An arginine on a helix, beside a set of strands rich in aromatic side chains, marked the site on the target, a DUF3060 domain-containing protein from Mycobacteriaceae. The binder was an antibody Fv. All structures and outcomes here were computed, not measured.

Target sequence: MKWTTVGAALLCFAAGMAGGLAGGAPSAHAVPGDIHVYGVHETRTLDCNGGTLFINGVNNTVHAMGNCWAVTMQGSQNTVIAETIVNDVTVYGYDQTVYYHNGDPLLFDRGRELGMTNRLQRVAA

Starting antibody: VH: QVQLVQSGAEVKKPGASVKVSCKASGYTFIFDVVNWVRQAPGQGLEWMGEIGLGFDYTYYDEKFQGRVTMTRDTSISTAYMELSRLRSDDTAVYYCARLLFGSMGRFAYWGQGTTVTVSS VL: DIQMTQSPSFLSASVGDRVTITCRASQSIRDALAWYQQKPEKAPKRLIYKASSLESGVPSRFSGSGSGTEFTLTISSLQPEDFATYYCQQERSLPGTFGQGTKLEIK

In silico complex, binder last:
Amino acid sequence: MKWTTVGAALLCFAAGMAGGLAGGAPSAHAVPGDIHVYGVHETRTLDCNGGTLFINGVNNTVHAMGNCWAVTMQGSQNTVIAETIVNDVTVYGYDQTVYYHNGDPLLFDRGRELGMTNRLQRVAA
Amino acid sequence: QVQLVQSGAEVKKPGASVKVSCKASGYTFIFDVVNWVRQAPGQGLEWMGEIGLGFDYTYYDEKFQGRVTMTRDTSISTAYMELSRLRSDDTAVYYCARLLFGSMGRFAYWGQGTTVTVSS
Amino acid sequence: DIQMTQSPSFLSASVGDRVTITCRASQSIRDALAWYQQKPEKAPKRLIYKASSLESGVPSRFSGSGSGTEFTLTISSLQPEDFATYYCQQERSLPGTFGQGTKLEIK
């Protein structure tokens, strides 16, 4: 608890900014097939197809089919239900949930490092 | 090419503050996190904290809590680290770095370093 | 905080030697470990991430192994340009602590 609190309202506004990935030309280091979900109260079903799922927003629900390389999310009250996560899960913010049926990813709960509550769990298929 | 370019060397007196800048160019991503690491002369690397470049997130190592402030200006893709109430043992090279294991498995990038000298 | 302990602190070896540097974590970090090389007056350079994954452009003579609490960096055939200080860093939890470093000197 040695840090600034990440508020849901701030993360919502940051979510809108993510659509403008104009900060660089990432082509040399980009992973083909990365998926970006921005929004508020949206529900999506998608196929990760070996890419990384990036979620930025508030109260979004994503059903991620196939193999996700990684899941990275910031915001609050977002939920991911994934078939498989291979490499890692990284979560910023609070009250967020990642369930996955398969894989043994590294779990980086940066919200928990700041005293926030998130749920990152392997669950039965 | 991704680059992290830092501000120039600083000489400060004890009790002053220093603010080091770190501009990211070539590639900027909303989930980018800039780490600050320092290295005193002849010593090892010391992790200080990290800040989200495109989102509201900071974490400070307990050793620096209360003396360090990390900020950013998203419009110019620049992170800042300010260290206050400087002491002679704060003399070090200060690095900004994108030390991303965990979030993307992507490349690690380091700034060139900023020498801060604190002397009476 | 997770403490990272490297050994040895200093290592002297000849060109062509196989050298091994070890890093021990105070608690399990699974494979969330990176290895860095730092040459004098330069920023560190990542060689290995996720304990054993070789960074792009790093010579294949470098390798990493281990998981949990014990990790090794191996240089299979030491070259003159490998004179440097080597650091491990754990990335499992904040703060992302570094080992104290291993200075490798070429005989």

Numbering ran sequentially along each chain, not by an antibody scheme. That arginine, target R110, and its helix neighbours E113 and L114 initially met heavy-chain Y57 and Y59 and light-chain L94. Heavy-chain F31, F55 and F101 lay against the strands.

The first candidate combined heavy-chain T28E with light-chain L94I. T28 had no lasting contact, while L94 rested against target R110 and E113 and hydrogen-bonded to E113 through its backbone. Our model suggested that the pair greatly hindered recognition of the target. No reliable pose emerged. Isoleucine branches nearer the backbone than leucine and may have fitted the helix poorly, though the added glutamate could also have mattered.

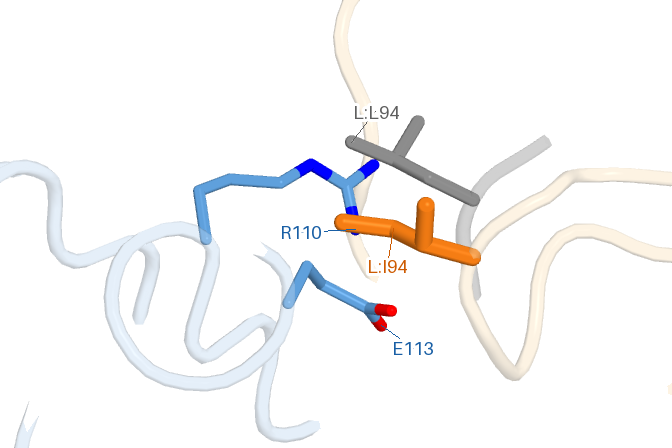
Light-chain L94I on the earlier pose, with the old side chain gray, the new one orange and target R110 and E113 blue. The close-ups each come from a single predicted structure, whose polar contacts are dashed; the text counts only contacts that most of the models share.

Next came heavy-chain I30L, G102D and S103D. I30 grazed target N56, and the other two, in CDR-H3, brushed a patch including target D88 and T90. In the prediction, this binder fell far short of the starting design. It could not be placed with confidence, plausibly because two new carboxylates were repelled by D88.

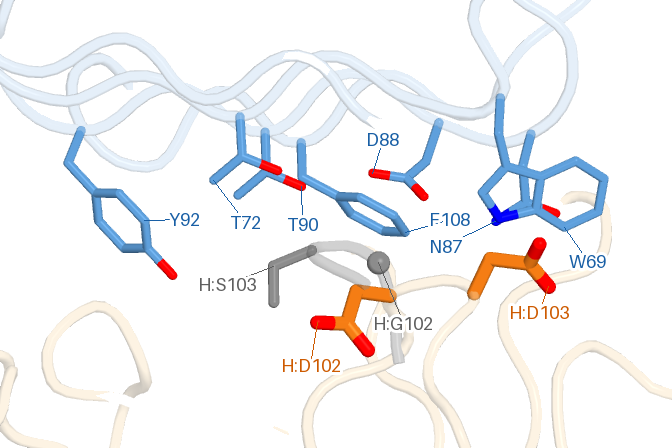
Heavy-chain G102D and S103D on the earlier pose, near target D88, T90 and F108.

Light-chain A32D changed a CDR-L1 alanine that lightly touched target L106 and F108. The variant's predicted affinity was much lower than that of the start. No dependable pose was found, and the likely cost was stripping water from a charge beside two hydrophobic side chains.

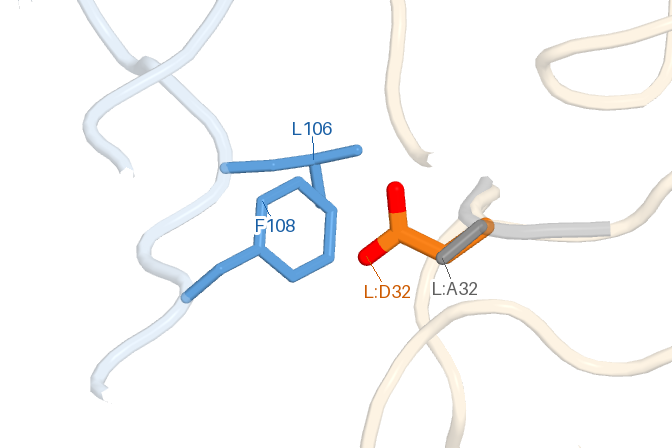
Light-chain A32D on the earlier pose, beside target L106 and F108.

Heavy-chain V33T and G102F arrived with light-chain R92L. V33 lay against target Y92, G102 skimmed target D88, T90 and F108, and R92 grazed the target from L106 to the helix. The variant was predicted to bind far more weakly than the start. With no trustworthy pose, the contacts could not show which swap was responsible.

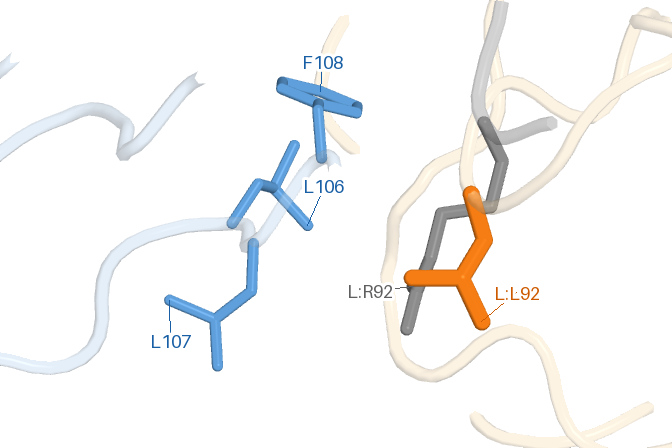
Light-chain R92L with target L106, L107 and F108.

Among heavy-chain T28S, G54L and Y59N, only the last replaced a residue in steady contact, a tyrosine lying on target E113 and L114. The set was likely a large setback. The model found no convincing placement, perhaps because asparagine could not cover the helix as the ring had, or because leucine strained CDR-H2 where glycine had been.

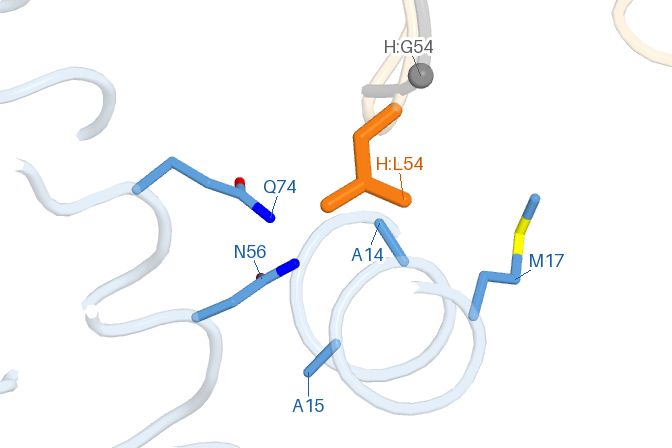
Heavy-chain G54L on the earlier pose, near target M17, N56 and Q74.

Heavy-chain T58I altered a CDR-H2 threonine that just reached target L114. Our model suggested that the swap enhanced recognition, and it was carried forward. The pose shifted, but isoleucine touched L114 just as faintly, so the contacts did not explain the gain.

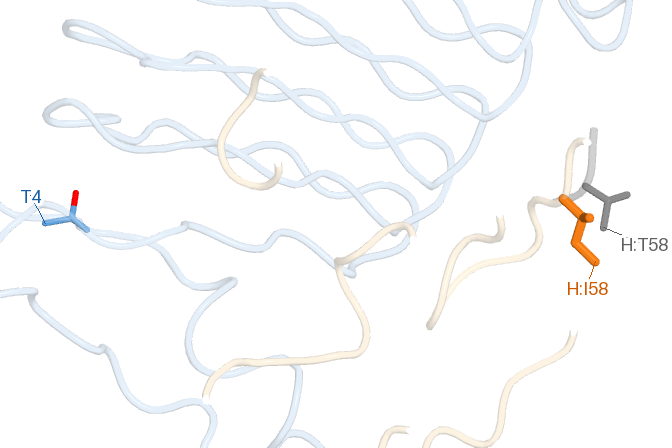
Heavy-chain T58I with target T4.

Heavy-chain F55N and light-chain L94Y followed. F55 had covered target Q74 and Y92, and L94 target R110 and E113. The modelled binder badly underperformed the best design so far and had no reliable pose. Losing a ring over the strands or adding bulk at the helix could each have contributed.

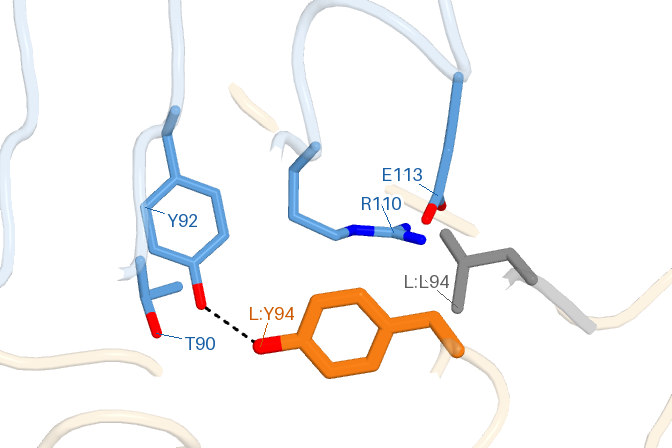
Light-chain L94Y with target Y92, R110 and E113.

Light-chain L94Y was then paired with heavy-chain L100I, whose leucine had grazed target R110. Computed affinity was much lower than for the best design so far. In a shifted pose, I100 lost contact and Y94 met target F108 and R110 but not E113. Heavy-chain Y57 gained a hydrogen bond to R110, while heavy-chain F101 left target L106. The bulkier Y94 may have unseated the interface.

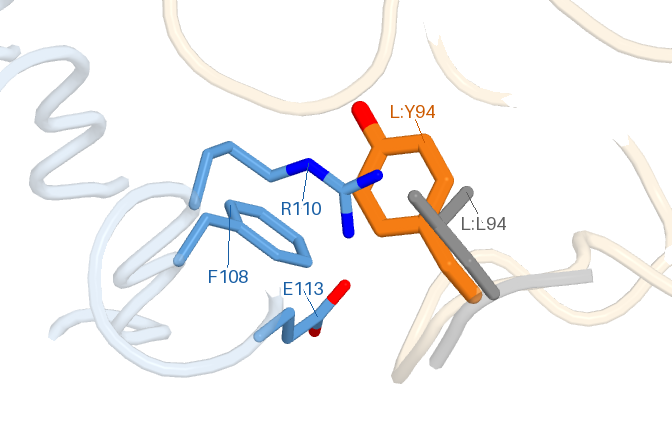
Light-chain L94Y with target F108, R110 and E113, the old binder laid onto the new pose.

Light-chain R30S and E91Y came together. R30 had a salt bridge to target D104, hydrogen bonds to the backbone of target D104 and P105, and contact with target L106. E91 bonded to target R110 through its backbone. The variant and the best design so far were predicted to bind about equally, and neither swap was kept. S30 only brushed L106, and heavy-chain F101 left target L106 and F108, but Y91 covered F108 and retained the backbone bond. That new packing may have offset the losses.

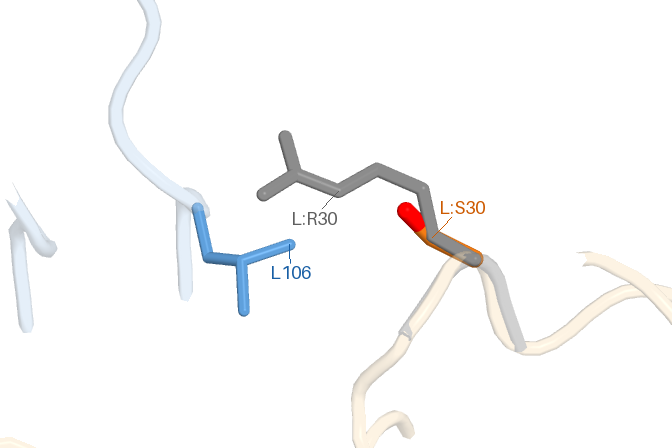
Light-chain R30S with target L106, the old binder laid onto the new pose.

Another candidate carried heavy-chain G102Y and M104R with light-chain G96K. G102 had skimmed target N87 and D88, M104 had skimmed target T72 and Y92, and G96 had no regular partner. The trio was likely an improvement and became part of the best design so far. As the pose moved, Y102 settled on target D88, R104 on target W69 and heavy-chain R106 on target V31. Arginine stacks well on tryptophan, and the added packing may have outweighed placing K96 near the like charge of target R110.

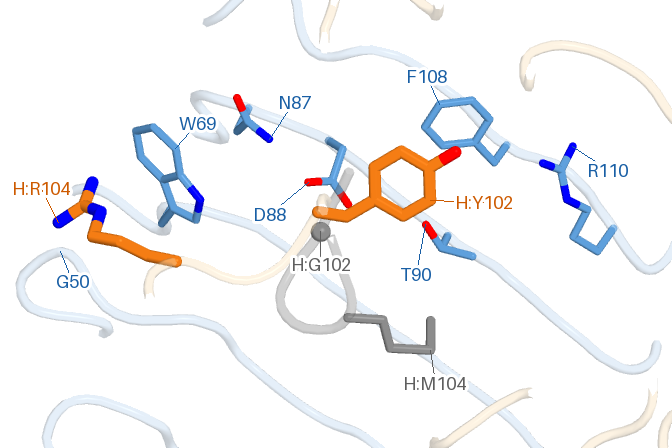
Heavy-chain G102Y and M104R with target W69, N87 and D88.

Heavy-chain F31Y added a hydroxyl to a CDR-H1 ring nestled among target F54, N56, T72, M73 and Q74. Our model suggested little effect on recognition, and F31 stayed. The tyrosine lay against target H36, Y38 and N56, hydrogen-bonding to Y38 and, through its backbone, to Q74. It seemed to trade one set of contacts for a comparable one.

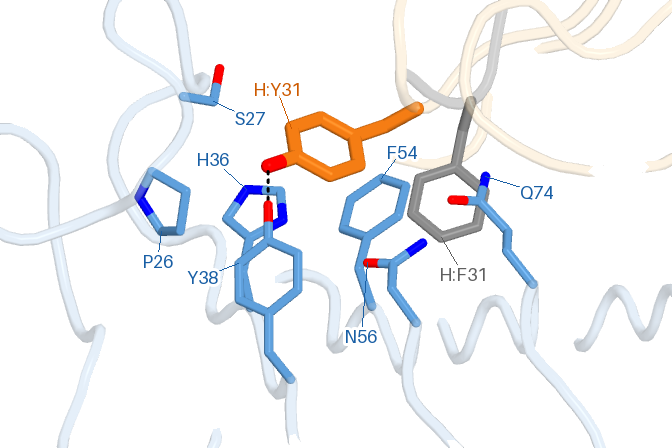
Heavy-chain F31Y with target H36, Y38, F54, N56 and Q74.

Heavy-chain I30A and R104D were combined with light-chain S93M. R104 had rested on target W69, while I30 grazed target Y38 and N56, and S93 target R110 and E113. This binder was predicted to trail the best design so far by a wide margin. A30 lost contact, M93 added none, and the aspartate met target V31 instead of W69. Heavy-chain F31 left target Q74, and light-chain R30 lost its bonds to the target backbone. The charge reversal may have driven this rearrangement.

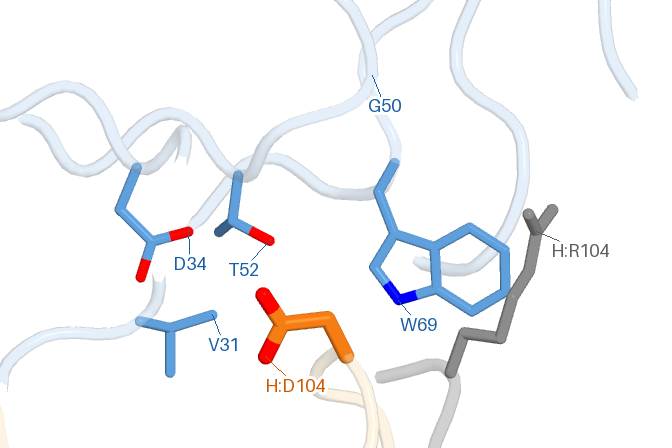
Heavy-chain R104D with target V31, D34 and W69.

Heavy-chain Y102G and R104V with light-chain K96G replaced the side chains next to target D88, W69 and R110, respectively. Expected affinity was lower than for the best design so far. G102 made only faint contact, V104 and G96 had no steady partners, and light-chain E91 and R92 lost their backbone bonds to R110. The three replaced residues probably helped as a group to seat both chains.

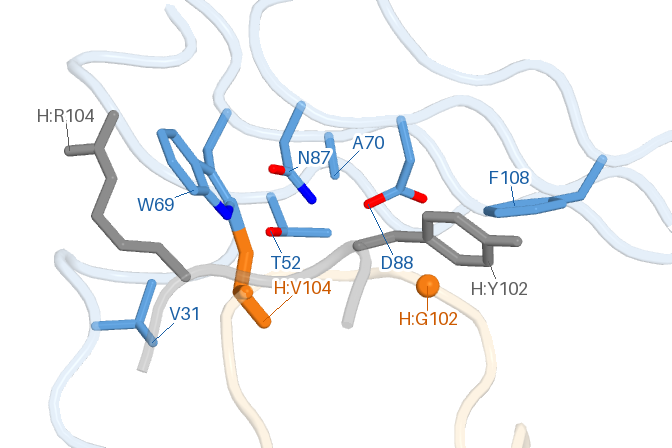
Heavy-chain Y102G and R104V with target W69, D88 and F108.

Heavy-chain F101L was tried with light-chain R92L. By then F101 only grazed target F108, and R92 bonded to target R110 through its backbone. The variant was predicted to bind tighter than the best design so far, and both swaps were kept. L92 held that bond and covered F108, L101 reached target T72, and heavy-chain Y102 gained target L106, although heavy-chain contacts with target W69 and V31 were among those lost. Better hydrophobic coverage was a plausible reason. R92L had earlier belonged to a far poorer candidate, a reminder that a group's outcome need not apply to each member.

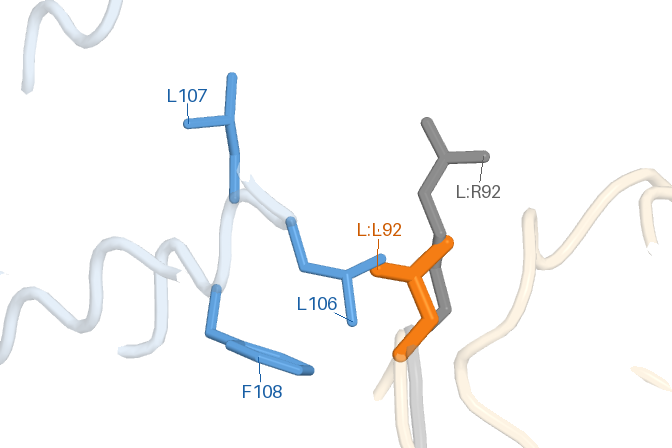
Light-chain R92L beside target L106, L107 and F108.

Heavy-chain Y27S and light-chain R30H replaced a tyrosine lying on target H29 and the arginine bonded to target D104 and P105. The pair was likely a setback. S27 scarcely reached H29, the new histidine kept only target L106, and heavy-chain F29 left target H36 and F54 as heavy-chain F31 shifted. Unlike in the R30S candidate, new contacts apparently did not make up for the losses.

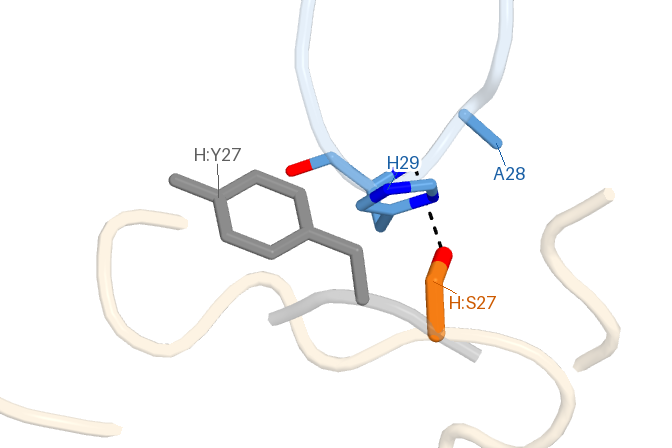
Heavy-chain Y27S with target A28 and H29, the old binder laid onto the new pose.

Heavy-chain S103H accompanied light-chain L94Y. S103 had brushed target T52, F54, W69, A70 and D88, while L94 lay on target R110 and E113 with a backbone bond to E113. Our model suggested that these swaps severely hindered recognition relative to the best design so far. H103 grazed only W69, and Y94 stayed on the helix but lost the bond. Despite gains elsewhere, including a salt bridge from heavy-chain R106 to target D34, the larger side chains may have spoiled the fit.

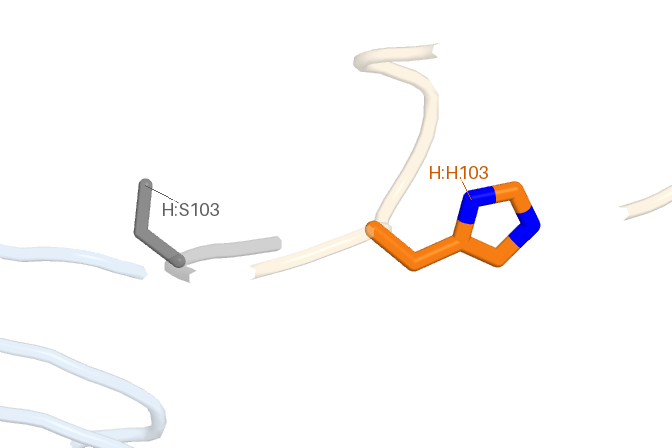
Heavy-chain S103H, the old binder laid onto the new pose, with no target residue close enough to draw.

The best design overall carried heavy-chain T58I, F101L, G102Y and M104R with light-chain R92L and G96K. It had a confidently modelled interface and was predicted to be far better than the start.

Final antibody: VH: QVQLVQSGAEVKKPGASVKVSCKASGYTFIFDVVNWVRQAPGQGLEWMGEIGLGFDYIYYDEKFQGRVTMTRDTSISTAYMELSRLRSDDTAVYYCARLLLYSRGRFAYWGQGTTVTVSS VL: DIQMTQSPSFLSASVGDRVTITCRASQSIRDALAWYQQKPEKAPKRLIYKASSLESGVPSRFSGSGSGTEFTLTISSLQPEDFATYYCQQELSLPKTFGQGTKLEIK

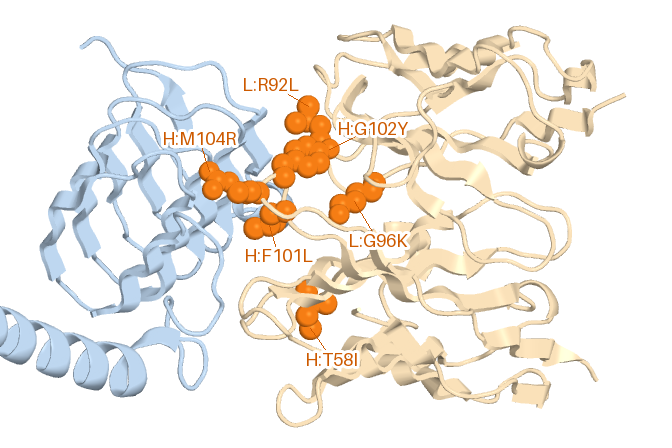
The final complex, with the target pale blue, the binder pale orange and side chains that differ from the start as orange spheres.

The predictions favored aromatic and hydrophobic cover for the target's strands: heavy-chain F31 (or tyrosine) near target N56, heavy-chain F55 on target Y92, heavy-chain L101 on target T72, and heavy-chain Y102 and light-chain L92 around target F108. At the helix they favored heavy-chain Y57 and Y59, light-chain backbone bonds to target R110 and E113, and leucine at light-chain 94. Light-chain R30 suited target D104, though its loss was tolerated alongside E91Y, and heavy-chain I58 was the only gain isolated to one swap. The clearest thing to avoid was an acid at light-chain 32, beside target L106 and F108. Acids at heavy-chain 102 to 104, and isoleucine or tyrosine at light-chain 94, also looked unfavorable, although these were only ever tried with other swaps.